Substitutions in a minibinder against a NUDIX hydrolase

The target is a NUDIX hydrolase from Hyphomicrobiales.

Target sequence: MPKQKKSPSKSKAGKKALRKILRQVASLPLRKSKEGKIEVLLVTSRETRRWIIPKGWPMKGKKQHEAAAIEAEEEAGVIGNTGKKAIGYYFYDKRRASGQVELCRVSVYLLTAVRELDNWPEKNQRDSRWVSTEIAAEMVQEFELAELIRNIGSIQHLSI

Starting binder sequence: MEQLVKEVGAIKAAAYADLRRAYELADAYPGHPDVRRLLDAALSTYIDIAEVYQPLWRELDRERRRRGLGPPPQ

Here is the predicted structure of the unmutated complex.
Amino acid sequence: MPKQKKSPSKSKAGKKALRKILRQVASLPLRKSKEGKIEVLLVTSRETRRWIIPKGWPMKGKKQHEAAAIEAEEEAGVIGNTGKKAIGYYFYDKRRASGQVELCRVSVYLLTAVRELDNWPEKNQRDSRWVSTEIAAEMVQEFELAELIRNIGSIQHLSI
Amino acid sequence: MEQLVKEVGAIKAAAYADLRRAYELADAYPGHPDVRRLLDAALSTYIDIAEVYQPLWRELDRERRRRGLGPPPQ
């Protein structure tokens, strides 16, 4: 009877899982300062304390812009008019506790006519700050997010 | 350590540029099997590099914090 030989140590590598781009939604809250300059609301991420815009996973039964609006309320305490069409997207590396990295693509929806709440779920978990578009673009780490922020003034039919 | 992080960071940035091009091609040619294979390869390469880069960057950040410095440049 022929003896069944073990394959080389490739068995651990032979079924490497295919990588997948994960998808998230984000809200970009805008206001005008007293001087008429466009300002953006940034929040800190909970784990790394990086400056980001409010973002999260899509929600079952909700359109993507609706989920983005919910994240803005929960993370930053702001509500307003959410654009139904994304103005663009950016990528970032999502790092797992295991050391694994996943790539996330984040679709960005404007939030205008912003009203600020007194209390919201993550008020004590995140810092938030209104800053000019120029300052915001320097504060965020993702190049494409910075470019979206820099180009806000070029958006046709923008009503803040 | 700072030079190593800079060199690996440059490799990661180049892989990201290739991934972005592959992503845009896949968007322009949806369902094309060769373009999908290209995107899968570019994504796997980028993530493998990112998984090398992240602990190196973190180690440099820890060294800089012990010296009272800010985080390393991106």

Every structure and binding effect described here is computed, not measured.

1. Problem: Tyr46, in the binder's second helix, rests against target Asp93 and hydrogen-bonds to it. Does p.Tyr46Asp weaken or strengthen predicted binding? Solution: It weakens it greatly. The variant has no reliable modelled position on the target. Aspartate probably lacks the reach and packing surface of tyrosine, and it also brings a negative charge toward another.

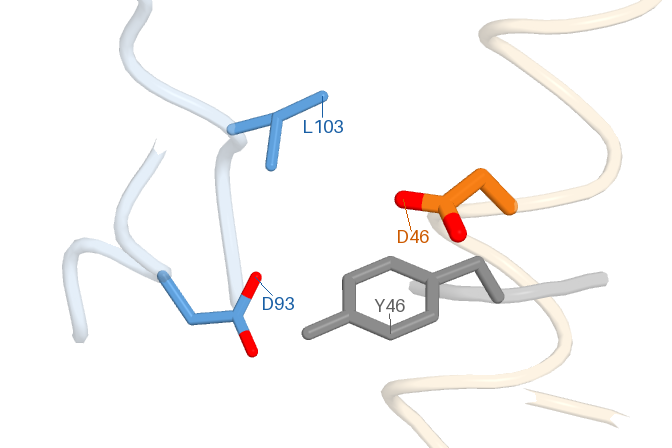
The p.Tyr46Asp site with target Asp93 and Leu103, showing the old side chain in gray, the new one in orange and target residues in blue. Each close-up shows one of several predicted models, with close polar atoms joined by dashes; some don't hold up in repeat predictions, and the text doesn't count them.

2. Problem: Binder Glu51, in helix 2, forms a salt bridge with target Arg19, touches Gln100 and Val101, and hydrogen-bonds to the Val101 backbone. What is the effect of p.Glu51Arg on predicted affinity? Solution: Affinity decreases sharply in the prediction, and no dependable complex emerges. A long, positive side chain may be repelled by target Arg19 and fit poorly beside Val101.

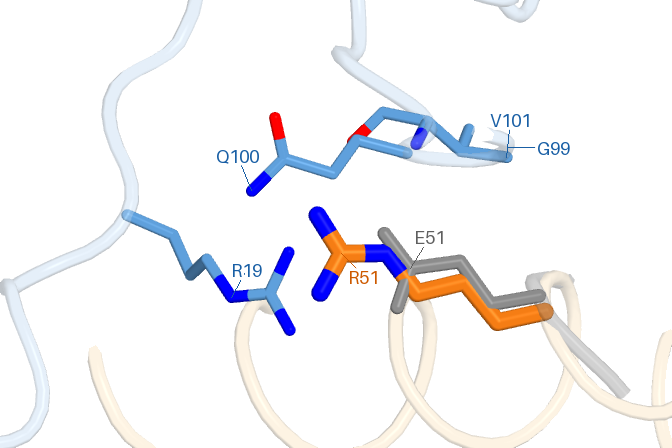
Variant p.Glu51Arg laid onto the parent's pose, with target Arg19, Gly99, Gln100 and Val101.

3. Problem: Binder Arg20, in helix 1, lies against target Phe91 and pairs with Glu144. Is the p.Arg20His variant predicted to bind more tightly than the parent sequence? Solution: No; computed binding is far weaker, and the binder's placement is uncertain. Histidine, shorter and mostly uncharged, probably cannot maintain the salt bridge.

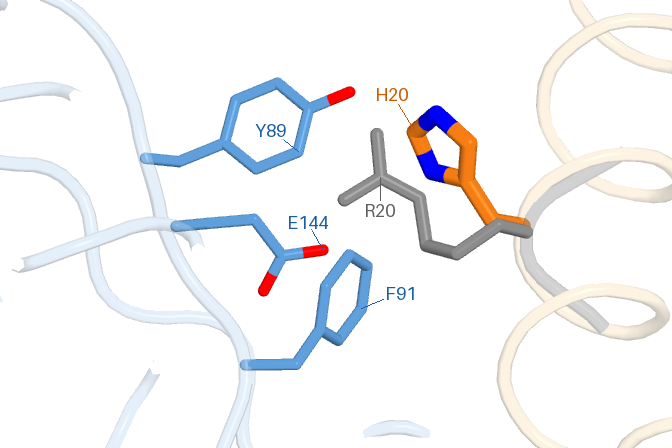
Variant p.Arg20His overlaid on the parent's pose, with target Tyr89, Phe91 and Glu144.

4. Problem: Binder Tyr23, in helix 1, sits among target Ile21, Tyr89, Phe91 and Arg105, hydrogen-bonding to the last. Does p.Tyr23Ala hurt or help predicted binding? Solution: It hurts badly, leaving no well-defined arrangement of the two proteins. A methyl group presumably cannot cover the broad, largely hydrophobic patch that the ring occupies.

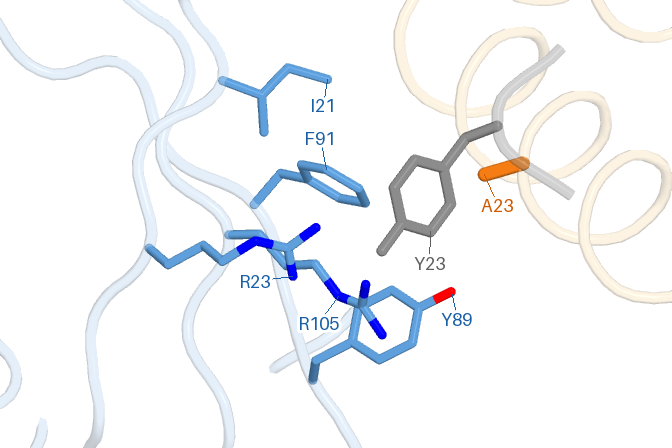
The p.Tyr23Ala site with target Ile21, Arg23, Tyr89, Phe91 and Arg105.

5. Problem: Binder Ala50, in helix 2, touches target Val101. Does p.Ala50Leu weaken or strengthen modelled binding? Solution: It weakens it greatly, and the variant cannot be placed with confidence. Leucine suits valine chemically, so the likely trouble is size: the helix may lie too close to the target here to admit it.

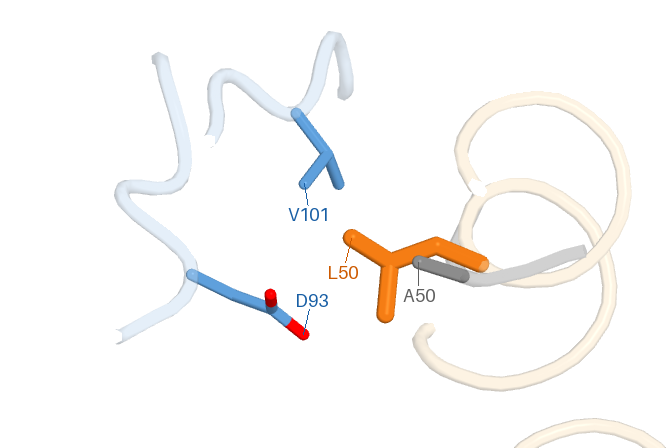
Variant p.Ala50Leu set in the parent's pose, with target Asp93 and Val101.

6. Problem: Binder Tyr46 offers target Asp93 both packing and a hydrogen bond. How does p.Tyr46Asn affect computed affinity? Solution: Predicted affinity decreases steeply, with no trustworthy bound structure. Asparagine is neutral, so charge repulsion alone cannot account for both substitutions tried here. Loss of the long aromatic side chain is the likelier common cause.

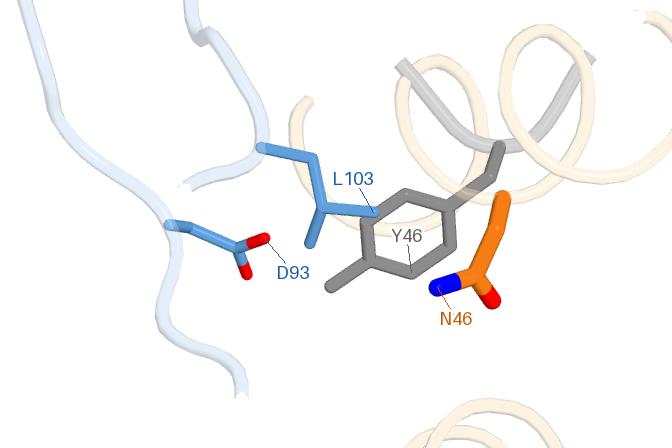
The p.Tyr46Asn site with target Asp93 and Leu103.

7. Problem: Binder Arg20 contacts target Phe91 and Glu144. Is the p.Arg20Glu variant expected to bind more tightly than the parent sequence? Solution: No; predicted binding is much weaker, and the geometry is unresolved. Like histidine, glutamate gives up arginine's reach and positive charge, and it may also repel target Glu144.

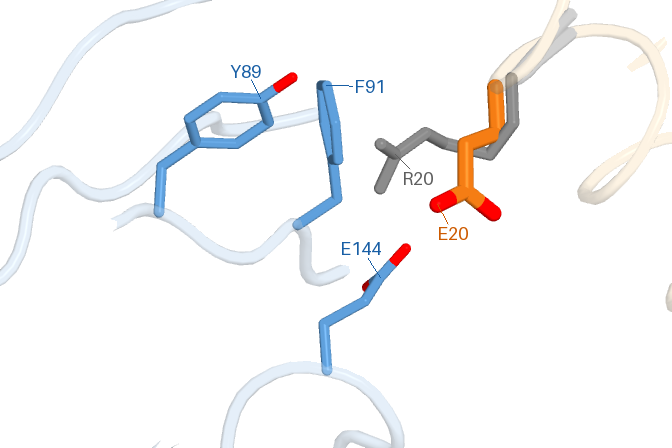
Variant p.Arg20Glu laid onto the parent's pose, with target Tyr89, Phe91 and Glu144.

8. Problem: Binder Leu19, in helix 1, only grazes target Leu103. Does p.Leu19Gln hurt or help predicted binding? Solution: It hurts severely, and no reliable complex is found. So light a contact does not explain the loss. Leucine may support the binder's own helix packing, or occupy a sheltered spot unsuited to a polar group.

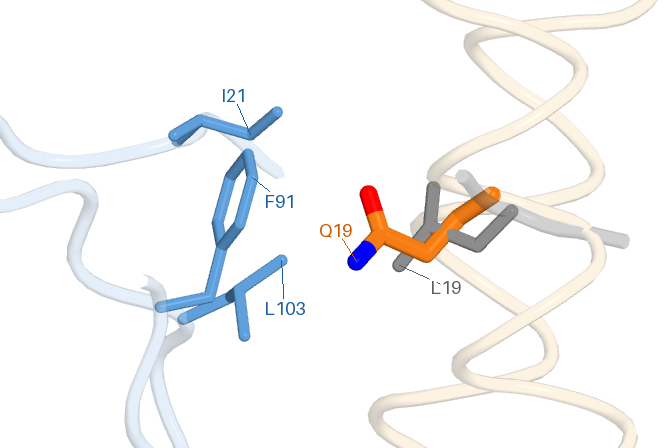
Variant p.Leu19Gln overlaid on the parent's pose, with target Ile21, Phe91 and Leu103.

9. Problem: Binder Arg58, in helix 2, makes no lasting contact with the target. Does p.Arg58Asp weaken or strengthen predicted binding? Solution: It strengthens it. Asp58 forms a salt bridge with target Arg95, so reversing the charge probably turns an unfavorable neighbor into an attractive one. The substitution is carried forward into the parent sequence.

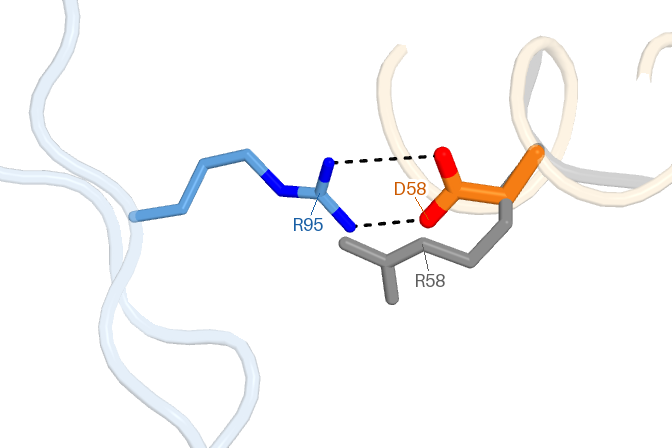
The p.Arg58Asp site with target Arg95.

10. Problem: Binder Glu51 pairs with target Arg19, touches Gln100 and Val101, and bonds to the Val101 backbone. What does p.Glu51Thr do to predicted affinity? Solution: It has no discernible effect. Threonine keeps only the backbone hydrogen bond, and binder Ile47 loses its packing against target Val101. The salt bridge thus seems dispensable in this parent sequence, suggesting that arginine's earlier penalty comes from its own charge or bulk. Glu51 stays.

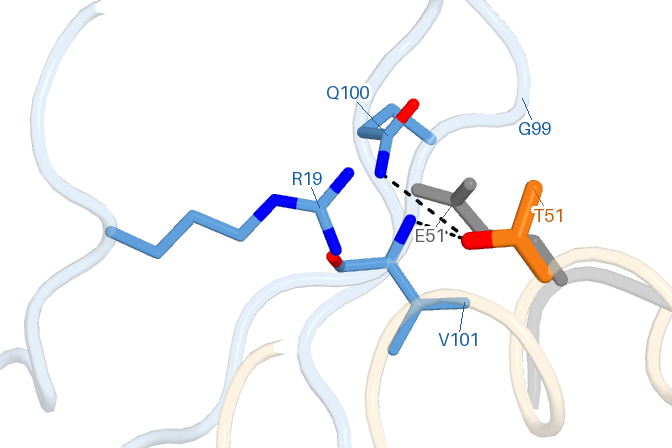
The p.Glu51Thr site with target Arg19, Gly99, Gln100 and Val101.

11. Problem: Binder Tyr46 leans on target Asp93 and hydrogen-bonds to it. Is the p.Tyr46His variant predicted to bind more tightly than the parent sequence? Solution: No; modelled binding is far weaker, with no settled position on the target. Histidine is aromatic and can donate a hydrogen bond, so the site appears to need tyrosine's particular size and the reach of its hydroxyl.

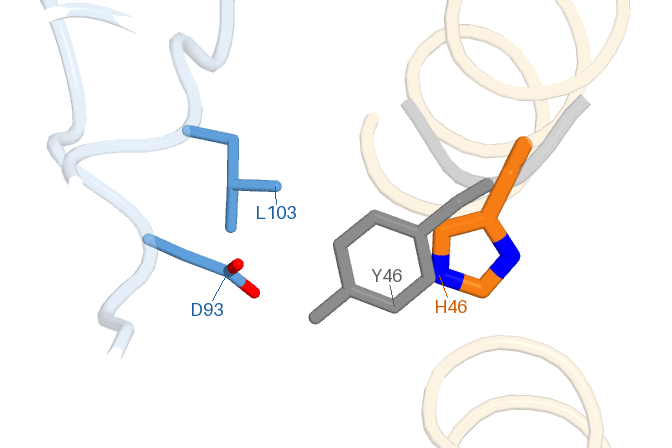
Variant p.Tyr46His set in the parent's pose, with target Asp93 and Leu103.

12. Problem: Binder Leu43, in helix 2, nestles against target Arg19, Lys20, Ile21 and Leu103. Does p.Leu43Glu hurt or help computed binding? Solution: It hurts greatly. Glu43 retains only Ile21, while binder Tyr46 and Ile47 take up contact with target Leu103. Binder Arg20 loses target Phe91, and binder Tyr23 loses target Tyr89 and its hydrogen bond to Arg105. A charge in this greasy patch seems to unsettle both helices' contacts.

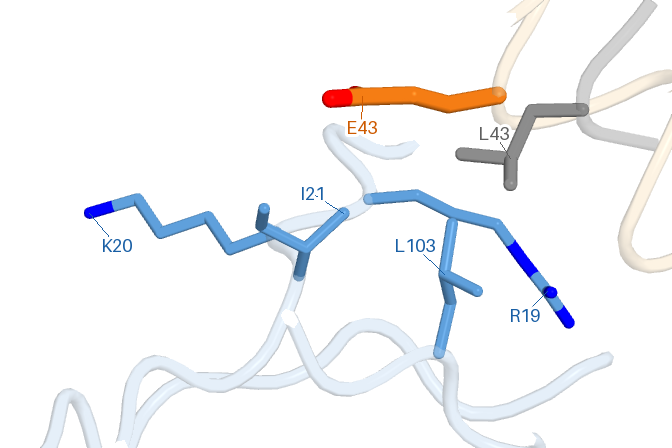
The p.Leu43Glu site with target Arg19, Lys20, Ile21 and Leu103.

13. Problem: Binder Gln54, in helix 2, lies against target Arg95. Does p.Gln54Glu weaken or strengthen predicted binding? Solution: Neither; it holds about steady. Glu54 keeps that packing and adds a salt bridge to Arg95, but sits near the negative target Asp93. Attraction and repulsion may cancel, and the substitution is not kept.

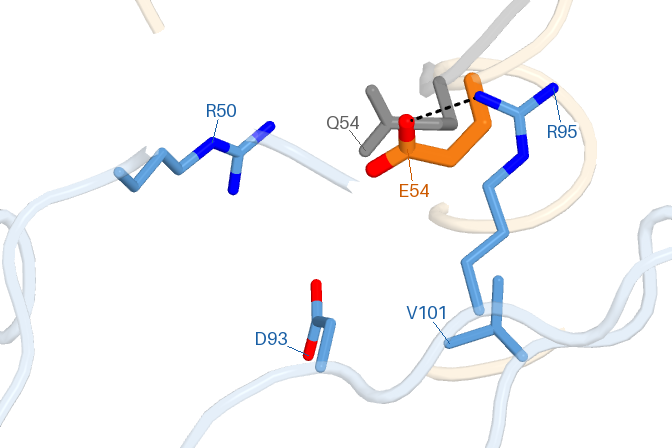
The p.Gln54Glu site with target Arg50, Asp93, Arg95 and Val101.

14. Problem: Binder Ile47, in helix 2, touches target Arg19 and Val101. What is the effect of p.Ile47Lys on modelled affinity? Solution: Predicted affinity decreases. Lys47 instead packs and forms a salt bridge with target Glu102, while binder Glu51 loses its bridge to target Arg19. The new ion pair apparently does not repay the lost hydrophobic packing.

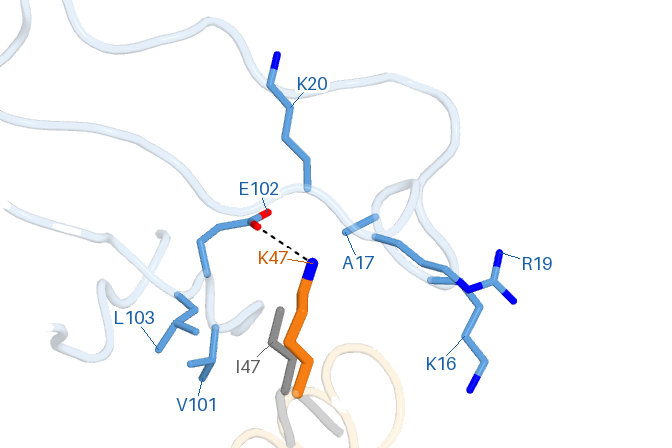
The p.Ile47Lys site with target Lys16, Ala17, Arg19, Lys20, Val101, Glu102 and Leu103.

15. Problem: Binder Leu19 makes glancing contact with target Leu103. Is the p.Leu19Glu variant expected to bind more tightly than the parent sequence? Solution: No; predicted binding is much weaker, and the bound arrangement is unclear. Again the contacts offer little explanation, but similar results for glutamine and glutamate suggest a need for a nonpolar side chain.

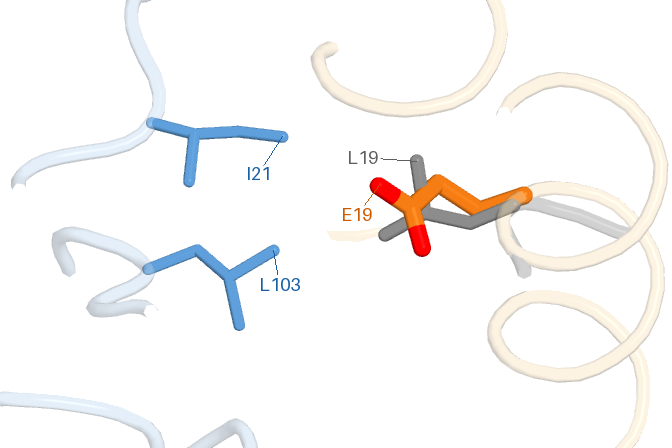
Variant p.Leu19Glu laid onto the parent's pose, with target Ile21 and Leu103.

16. Problem: Gln74, ending the binder's terminal loop, brushes target Arg50 and Gln141. Does p.Gln74His hurt or help predicted binding? Solution: Neither. His74 has only a faint contact with target Gln141, and this peripheral position probably contributes little with either residue. The parent sequence keeps Gln74.

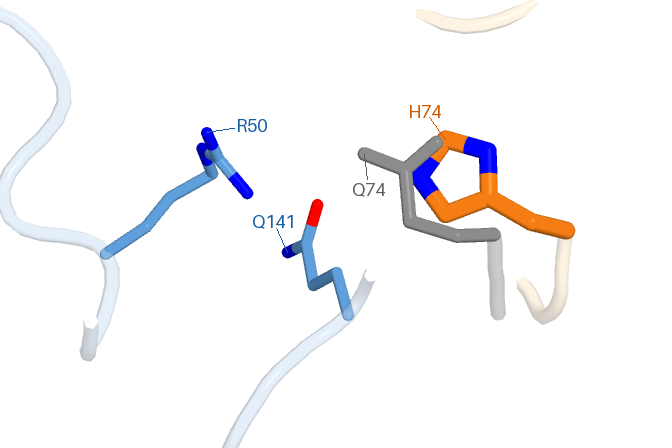
The p.Gln74His site with target Arg50 and Gln141.

17. Problem: Binder Leu43 fits against target Arg19, Lys20, Ile21 and Leu103. Does p.Leu43Gln weaken or strengthen modelled binding? Solution: It weakens it greatly. Gln43 touches only Ile21, and binder Tyr46 and Ile47 again meet target Leu103. Binder Tyr23 again loses target Tyr89 and its hydrogen bond to Arg105. Since a neutral amide behaves much like glutamate, lost hydrophobic packing is the likely cause in both.

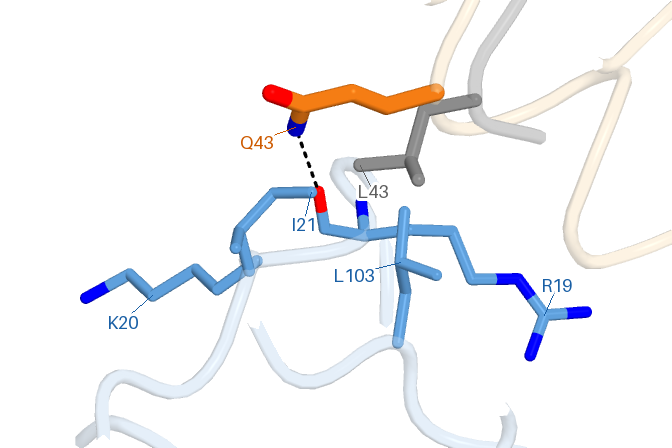
The p.Leu43Gln site with target Arg19, Lys20, Ile21 and Leu103.

18. Problem: Binder Gln54 contacts target Arg95. How does p.Gln54Tyr affect computed affinity? Solution: Predicted affinity increases. Tyr54 lies against target Asp93, Arg95 and Val101 and hydrogen-bonds to Asp93. Elsewhere, binder Ser44 gains a backbone hydrogen bond to target Arg19, while binder Tyr23 stops packing against target Arg105. The ring probably helps by covering more surface and offering Asp93 a donor where glutamate offers a like charge. Tyr54 joins Asp58 in the parent sequence.

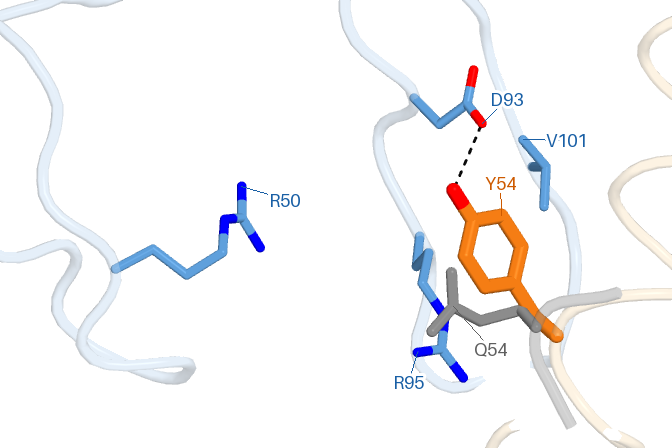
The p.Gln54Tyr site with target Arg50, Asp93, Arg95 and Val101.

19. Problem: Binder Glu24, in helix 1, has no persistent target contact. Is the p.Glu24Lys variant predicted to bind more tightly than the parent sequence? Solution: No, computed binding is essentially unchanged. Lys24 also finds no steady partner, which probably explains why either charge is tolerated. The backbone hydrogen bond between binder Ser44 and target Arg19 disappears at no evident cost. Glu24 stays.

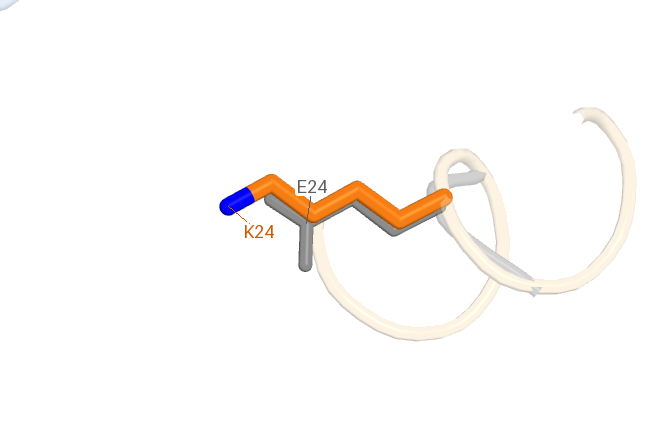
The p.Glu24Lys site, with no target residue near enough to be drawn.

The best design overall carries p.Gln54Tyr and p.Arg58Asp. It is predicted to bind far better than the starting binder, and its interface is modelled with confidence.

Final binder sequence: MEQLVKEVGAIKAAAYADLRRAYELADAYPGHPDVRRLLDAALSTYIDIAEVYYPLWDELDRERRRRGLGPPPQ

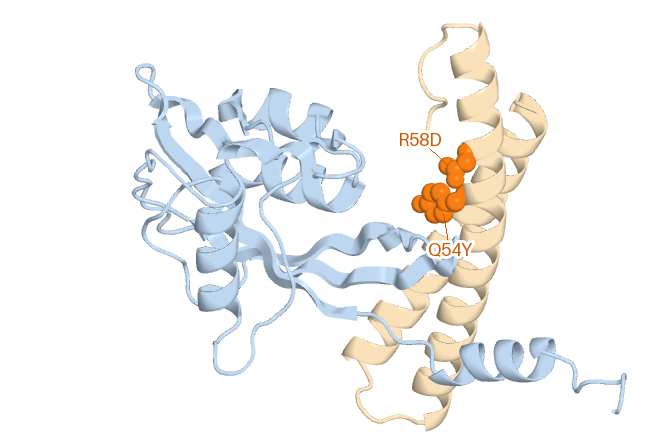
The whole final complex, with the target in pale blue, the binder in pale orange, and binder Tyr54 and Asp58 as orange spheres.

What does this target want from a binder? The predictions favor two helices that present a hydrophobic center with matched polar groups around it. Binder Tyr16, Leu19, Tyr23, Leu43 and Ile47 together cover target Ile21, Tyr89, Phe91, Val101 and Leu103, with a small alanine at binder position 50 against Val101. Tyrosine is favored at binder positions 46 and 54, where each combines packing with a hydrogen bond to target Asp93.

The favored charges complement the target locally. On helix 1, binder Lys12 and Arg20 meet target Asp93 and Glu144, respectively. On helix 2, binder Asp48 meets target Lys16 and Arg19, and binder Asp58 meets target Arg95. Binder position 51 accepts glutamate or threonine, both of which bond to the target's Val101 backbone. The roles of binder Lys12, Tyr16 and Asp48 rest on modelled contacts alone, since no variant changes them.

In the binder, the predictions argue against polar or charged replacements for Leu19 and Leu43, lysine at 47, added bulk at 50, smaller side chains at 23 and 46, loss of Arg20, and arginine at 51 or 58. They also suggest that a new salt bridge is most useful where it neither sacrifices packing nor brings like charges together.